# A helical minibinder against a phage tail collar domain

The starting design was a 70-residue minibinder that rested on a phage tail collar domain-containing protein from Enterobacterales, mainly through its first helix.

Target: MSMPIFEVIPVGIPLPWPIDIPPNGWVKCNGAIFDKSLYPKLAEAYPDGKLPDLRGEFIRGWDDARGIDRGRQLLSIQVDAFKRHNHSIYTTNSDKTSLEDTDPMRGGMTGGPNYRGSLGENKSIGMNGENETRPRNVAFNYIVRII

Starting binder: QKYSREELESMARFYEQIIENLRGFIKTAAERVLKDPENFKENLKELIRILQEYATEYRRYNKVKAALAQ

Predicted starting complex, target first:
Amino acid sequence: MSMPIFEVIPVGIPLPWPIDIPPNGWVKCNGAIFDKSLYPKLAEAYPDGKLPDLRGEFIRGWDDARGIDRGRQLLSIQVDAFKRHNHSIYTTNSDKTSLEDTDPMRGGMTGGPNYRGSLGENKSIGMNGENETRPRNVAFNYIVRII
Amino acid sequence: QKYSREELESMARFYEQIIENLRGFIKTAAERVLKDPENFKENLKELIRILQEYATEYRRYNKVKAALAQ
């Protein structure tokens, strides 16, 4: 058998590449449009004639009816998000005002007979975090073979 | 014309990436011809192949640039 091992990488598979310049025959996944008639194998992977734009992106396994990321379409974009959660804040409260588990701030924030403070907008709970939720990472180019 | 102006500009970026990379590969291949004389024949064949690729992609790029100029 004389099949070379380098022929096993199909056209259209994005691969990480640690150098600014891709190898000959490869391009960065930067969202560029290509002529499908000139690059027919690339068009088999991307029939819209457009490369995915993977700059700044993480690749996630497609849900494929597993139920983790329901209804997700291949190649669709998903922005970051926090998992839904809340925080409890416990304050002093001499008033018998009821305090429900889903709103632990109500009793303390309204004050008792000894306190008439006003509650400003989130003065005790400021903004935290950066512009996005992300894991620790190392940046690579994503490149695809075009021929 | 088969493509919008925005699409042609995107296609121009596609070719610009390829052309810029090929210019670097031409330089490297030419240097190898000069500094590895024991493999001159094979290195020269490789340089010619890359130059042919460059000419092909540059013609494709020029068609896109010509369409943008209209």

The structures and outcomes reported here were computed, and although plausible they have not been checked by experiment.

Near the start of helix 1, binder E7, S10 and M11 gathered around target I33, with S10 hydrogen bonding to its backbone. Binder F14 sat among target A32, F34, Y39, L51 and I146, and Y15 also met target Y39. Further along, binder Q17 and I18 lay against the target strand at V27, while N21 and F25 reached the target loop running from I21 to N24. From helix 2, binder E53 hydrogen bonded to target N24, and E57 and R60 to target Y39.

Each mutant was built from, and compared with, the best design up to that point, called the incumbent.

## R13I

Predicted binding was improved by R13I. The binder's arginine had made no lasting contact, whereas isoleucine brushed target N30 and A32. So light a touch hardly explains the gain, though a compact hydrophobic side chain may suit this edge better than a long, charged one. The mutant became the incumbent.

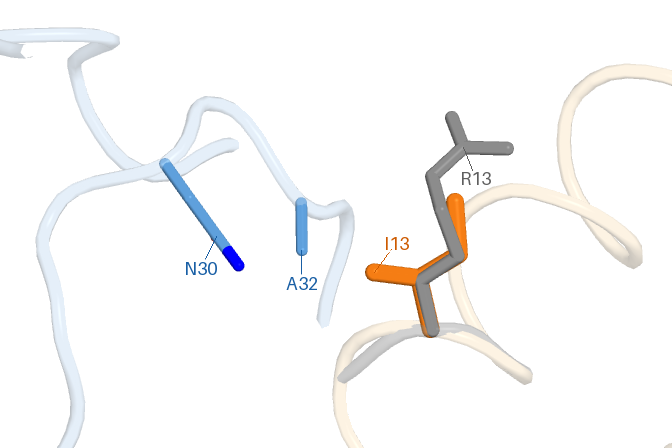
R13I beside target N30 and A32, with the old side chain in gray, the new one in orange and target residues in blue. Only one of the repeated predictions is pictured each time, with dashes for its possible hydrogen bonds; some don't hold up in repeat predictions, and the text doesn't count them.

## E57W

E57W was strongly disfavored by the calculation. The glutamate on binder helix 2 had hydrogen bonded to target Y39, and with tryptophan there the binder could not be placed reliably. The indole ring cannot accept a hydrogen bond as a carboxylate does and needs far more room, either of which may have mattered. E57 was retained.

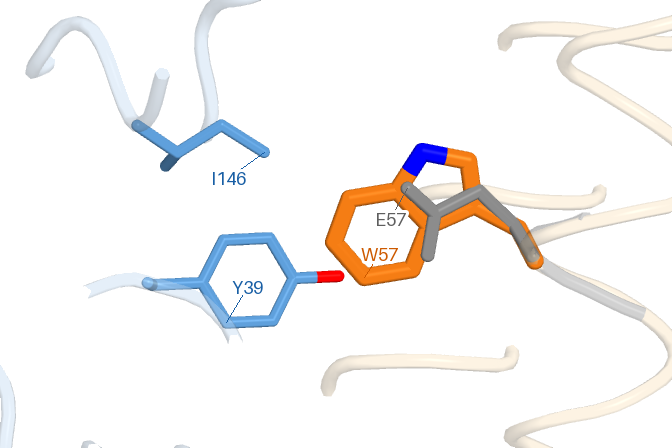
E57W overlaid on the earlier design's pose, with target Y39 and I146.

## F25T

Computed binding hardly moved with F25T. The binder's phenylalanine had covered target I21, P23 and N24, while threonine only grazed N24. Elsewhere, binder F14 picked up target V27 and binder E20 met target I21, which may have compensated. The large ring seemed dispensable in this background, but the incumbent stood.

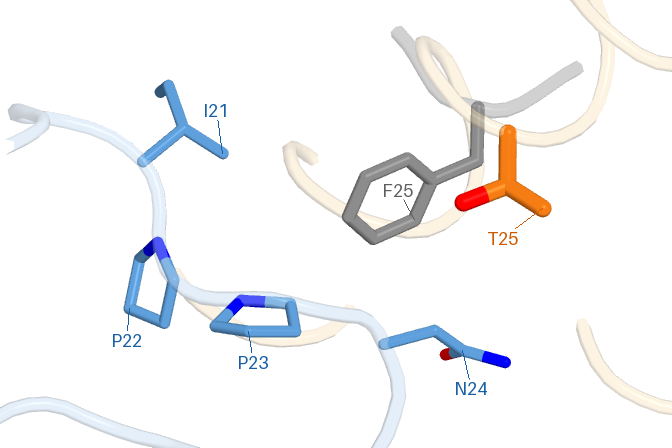
F25T near target I21, P22, P23 and N24.

## N21V

The modelled interaction got weaker with N21V. Binder N21 had rested against target I21, and valine extended that contact to P22 and N24. Binder F14 also gained target V27, but binder F25 lost target I21. Touching more residues did not help, perhaps because a β-branched side chain is awkward in a helix and disturbed the fit of its neighbor. The mutation was dropped.

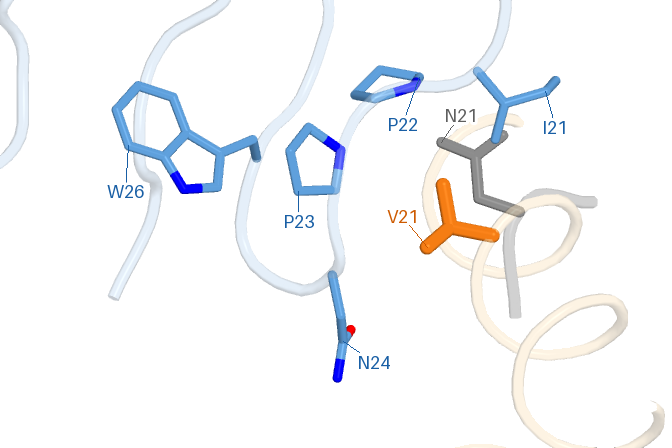
N21V with target I21, P22, P23, N24 and W26.

## E7Q/L22M

E7Q/L22M left predicted binding essentially unchanged. Glutamine at binder position 7 leaned on target I33 as glutamate had, and methionine at 22 skimmed target N24 as leucine had. Both swaps roughly preserved size, and the charge at position 7 appeared to matter little. Neither was carried forward.

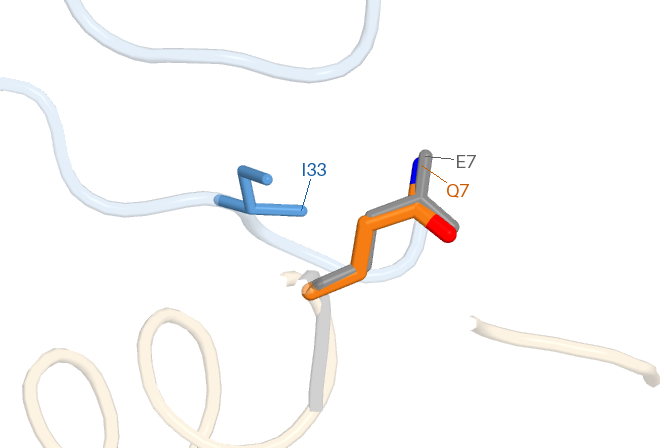
E7Q next to target I33.

## G24Y

G24Y brought a predicted gain. Glycine, having no side chain, had offered the target nothing, whereas tyrosine reached target I21. An aromatic face is a good cover for an exposed aliphatic side chain, and replacing glycine may also have steadied binder helix 1. The mutant took over as the incumbent.

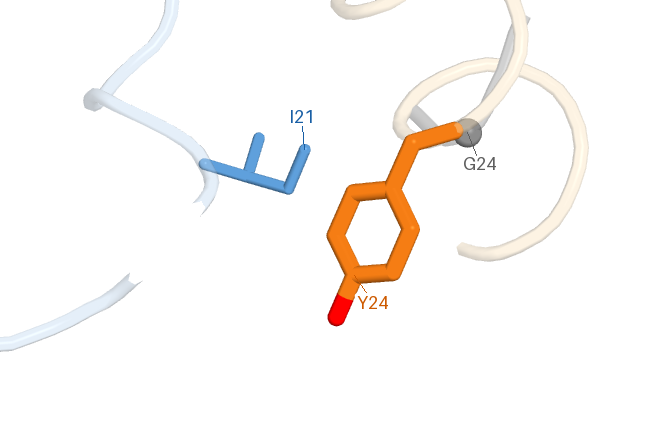
G24Y alongside target I21.

## F14Y

Computed binding went down sharply with F14Y. The binder's ring met target A32, F34, Y39 and L51 both before and after, so the contacts alone do not account for the loss. The likely cause is the added hydroxyl, which would be costly to bury in a snug, largely nonpolar pocket without a hydrogen-bonding partner. F14 stayed.

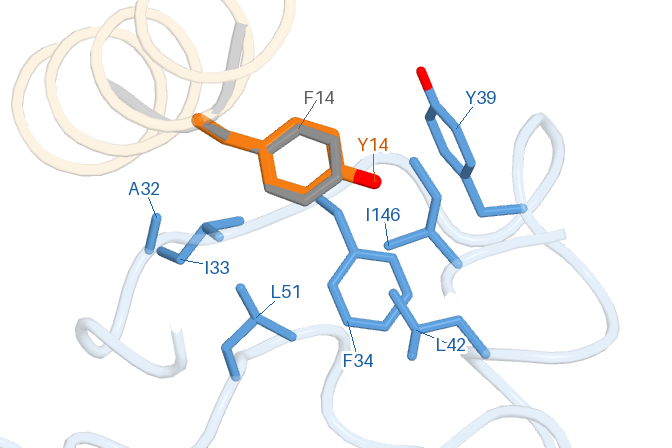
F14Y among target A32, I33, F34, Y39, L42, L51 and I146.

## E20K/I50L

The calculation favored E20K/I50L. Neither of the original binder residues had held a steady contact. Lysine now formed a salt bridge with target D20, replacing a like charge with an opposite one, and leucine on helix 2 lightly touched target N24. The salt bridge is the more obvious explanation, but the mutations were not tested separately. Both entered the incumbent.

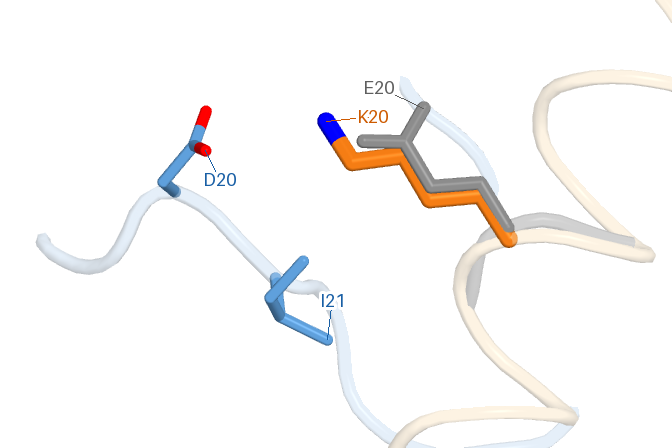
E20K with target D20 and I21.

## F14Q/L22E

F14Q/L22E produced a large predicted loss. Binder F14 had filled the pocket lined by target A32, F34, Y39, L51 and I146, and L22 had just reached target N24. The mutant had no dependable docked arrangement from which to read new contacts. A polar amide in the pocket would fit the earlier result with tyrosine, although the new charge at position 22 may have contributed. The pair was discarded.

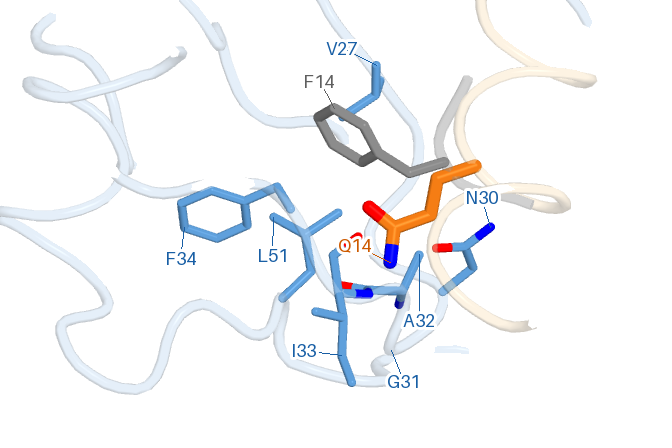
F14Q superimposed on the earlier design's pose, with target V27, N30, G31, A32, I33, F34 and L51.

## I18L

I18L made no real difference to computed binding. Leucine lay against target V27 and I146 just as the binder's isoleucine had. This hydrophobic patch seemed indifferent to where the side chain branched, at least at equal volume. The incumbent kept I18.

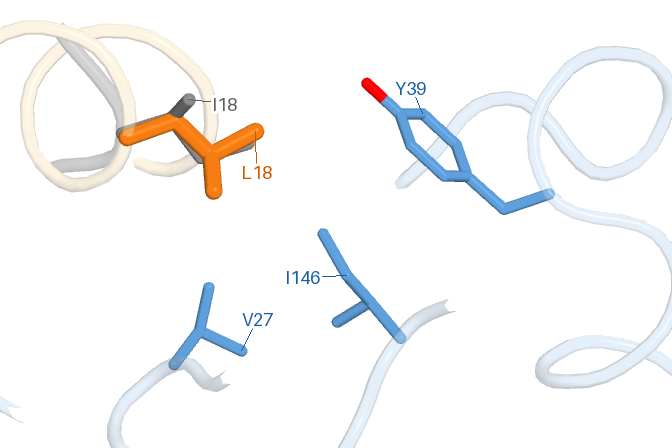
I18L with target V27, Y39 and I146.

## L22F/F25L

Predicted binding was reduced by L22F/F25L. Phenylalanine at binder position 22 made fuller contact with target N24, but leucine at 25 kept only N24 and gave up target I21 and P23. Binder N21 gained target P22, while I18 lost target I146. Since threonine had been tolerated at 25 in an earlier background, losing that ring may not be the whole reason, and added bulk at 22 could have shifted the helix. Neither mutation was kept.

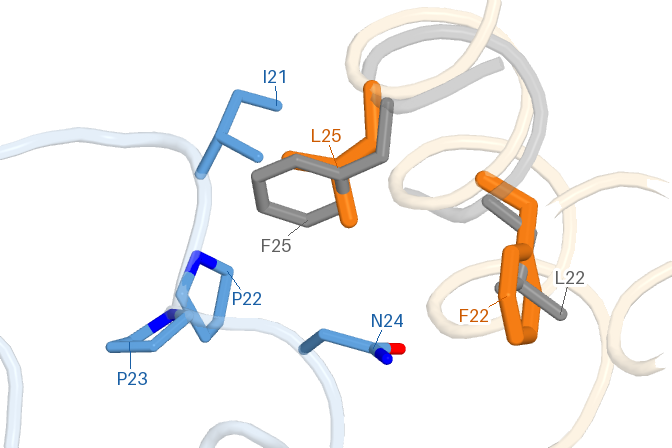
L22F/F25L beside target I21, P22, P23 and N24.

## Q17H/K20E

With Q17H/K20E, the modelled interaction became weaker. Binder Q17 had lain along target V27 and K28 and hydrogen bonded to the K28 backbone, whereas histidine managed only a glancing contact with target N30. Restoring glutamate at binder position 20 removed the salt bridge to target D20. Each mutation cost a polar interaction, so the loss cannot be assigned to either alone. The incumbent remained.

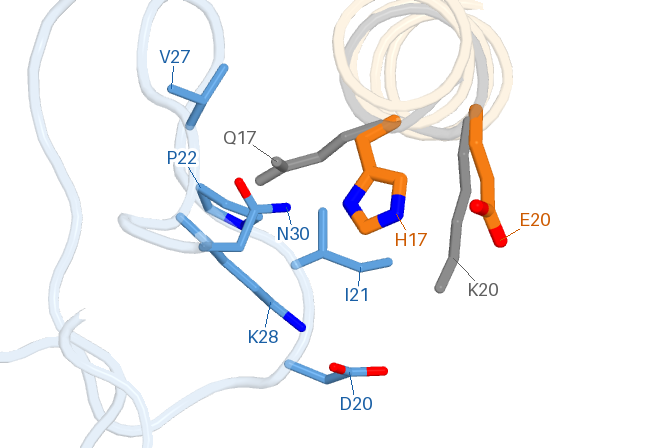
Q17H/K20E with target D20, I21, P22, V27, K28 and N30.

## Y3W

Y3W was about neutral for predicted binding. In the binder's N-terminal loop, tyrosine had skimmed target D35, and tryptophan settled more fully against it. Laying more aromatic surface over a charged residue at the rim probably offers little hydrophobic benefit. The mutation was not adopted.

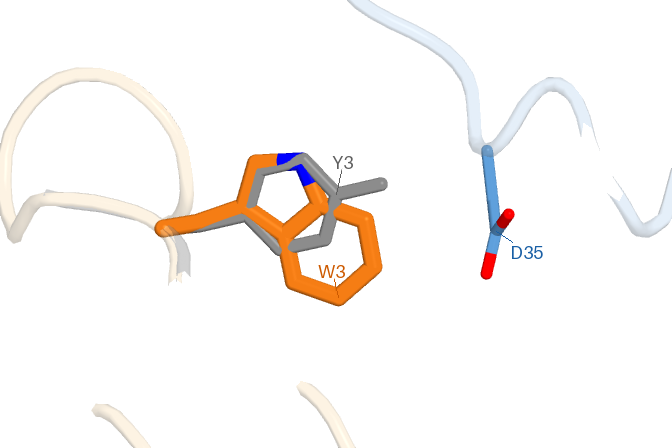
Y3W next to target D35.

## E7D/Q17I

Predicted binding fell steeply for E7D/Q17I. The shorter aspartate at binder position 7 kept only a faint contact with target I33. Isoleucine at 17, whose side chain cannot hydrogen bond, left target V27 and K28 and merely brushed N30. Binder K20 also lost its salt bridge to target D20, although F14 gained target V27. The spread of these changes suggests that the helix sat differently, with either mutation a possible cause. Both were rejected.

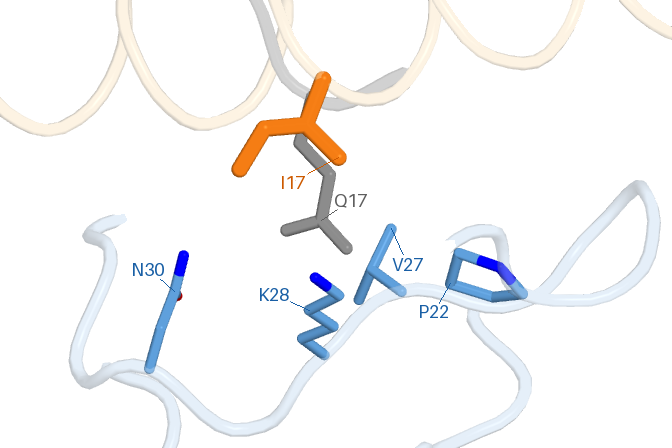
Q17I near target P22, V27, K28 and N30.

## K20N/F25L

K20N/F25L was heavily disfavored by the calculation. Asparagine, shorter than lysine and uncharged, lost the binder's link to target D20. Leucine at 25 again held target N24 but not I21 or P23, and binder N21 again gained target P22. Loosening the hold on the same target loop at both positions may explain the size of the drop. The incumbent was unchanged.

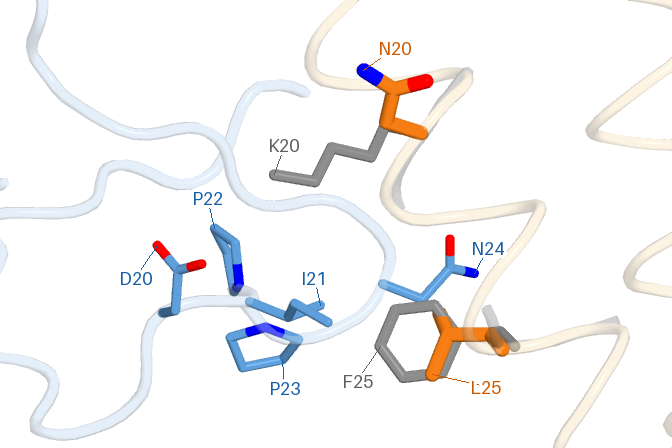
K20N/F25L with target D20, I21, P22, P23 and N24.

## A30K

A30K had no appreciable effect on computed binding. Neither alanine nor lysine at this point on binder helix 1 engaged the target, so the added charge apparently had nothing to pair with. A30 was left in place.

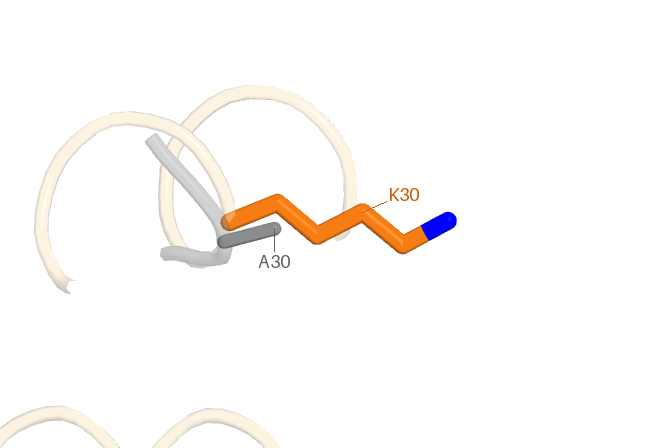
A30K, with no target residue near enough to be drawn.

## Q1S/F25H

Computed binding went up with Q1S/F25H. Binder position 1 stayed clear of the target before and after. Histidine at 25 kept the contacts with target P23 and N24 and added hydrogen bonds to the backbone of P22 and N24, which phenylalanine cannot make. It gave up target I21, but binder K20 now met that residue, and binder N21 reached target P22. A polar ring matching exposed loop backbone is the likelier source of the gain, though it was not tested alone. The mutant became the incumbent.

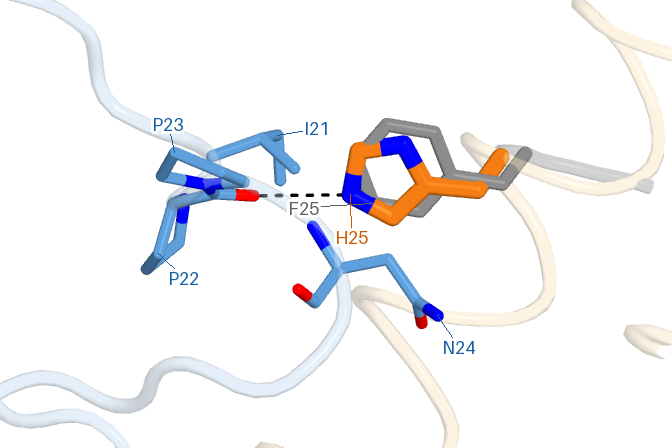
F25H against target I21, P22, P23 and N24.

## The final design and what the target asks for

The best design overall carried Q1S/R13I/E20K/G24Y/F25H/I50L. Its predicted binding was much improved over the start, and its interface was modelled with confidence.

Final binder: SKYSREELESMAIFYEQIIKNLRYHIKTAAERVLKDPENFKENLKELIRLLQEYATEYRRYNKVKAALAQ

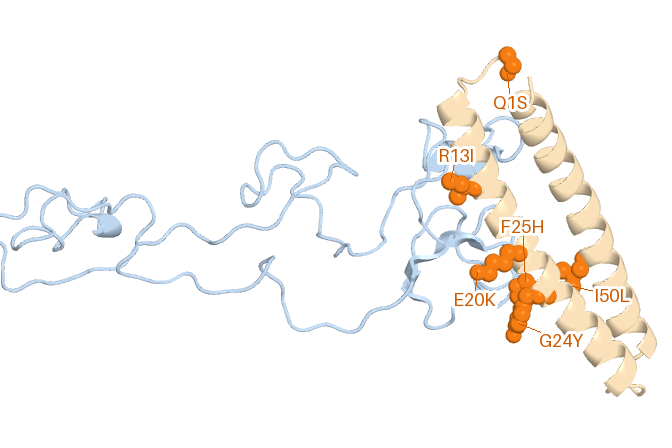
The whole final complex, with the target in pale blue, the binder in pale orange and the side chains that differ from the start as orange spheres.

The predictions favor keeping the central contacts intact. Binder position 14 wants phenylalanine in the pocket of target A32, F34, Y39, L51 and I146, and position 18 accepts isoleucine or leucine against target V27 and I146. Glutamate at binder 57 suits target Y39. Glutamine at 17 appears to be needed for the target K28 backbone, though it was only ever replaced alongside another mutation. Binder S10, M11, Y15, E53 and R60 also carry the interface but were never varied.

Most of the predicted gains involved the target loop from D20 to N24. There the calculation favors tyrosine at binder 24 over target I21, and asparagine over valine at binder 21. On the evidence of paired mutations, it also favors lysine at 20 facing target D20 and histidine at 25 bonding to the loop backbone. Near target N30 and A32, isoleucine is preferred to arginine at binder 13.

The predictions argue most clearly against polar groups at binder position 14 and tryptophan at 57. Leucine at 25 and the loss of lysine at 20 appeared only in disfavored pairs and are best avoided as well. Extra contact is not in itself a predicted gain: the side chain has to match the shape, charge or hydrogen-bonding needs of the surface it meets.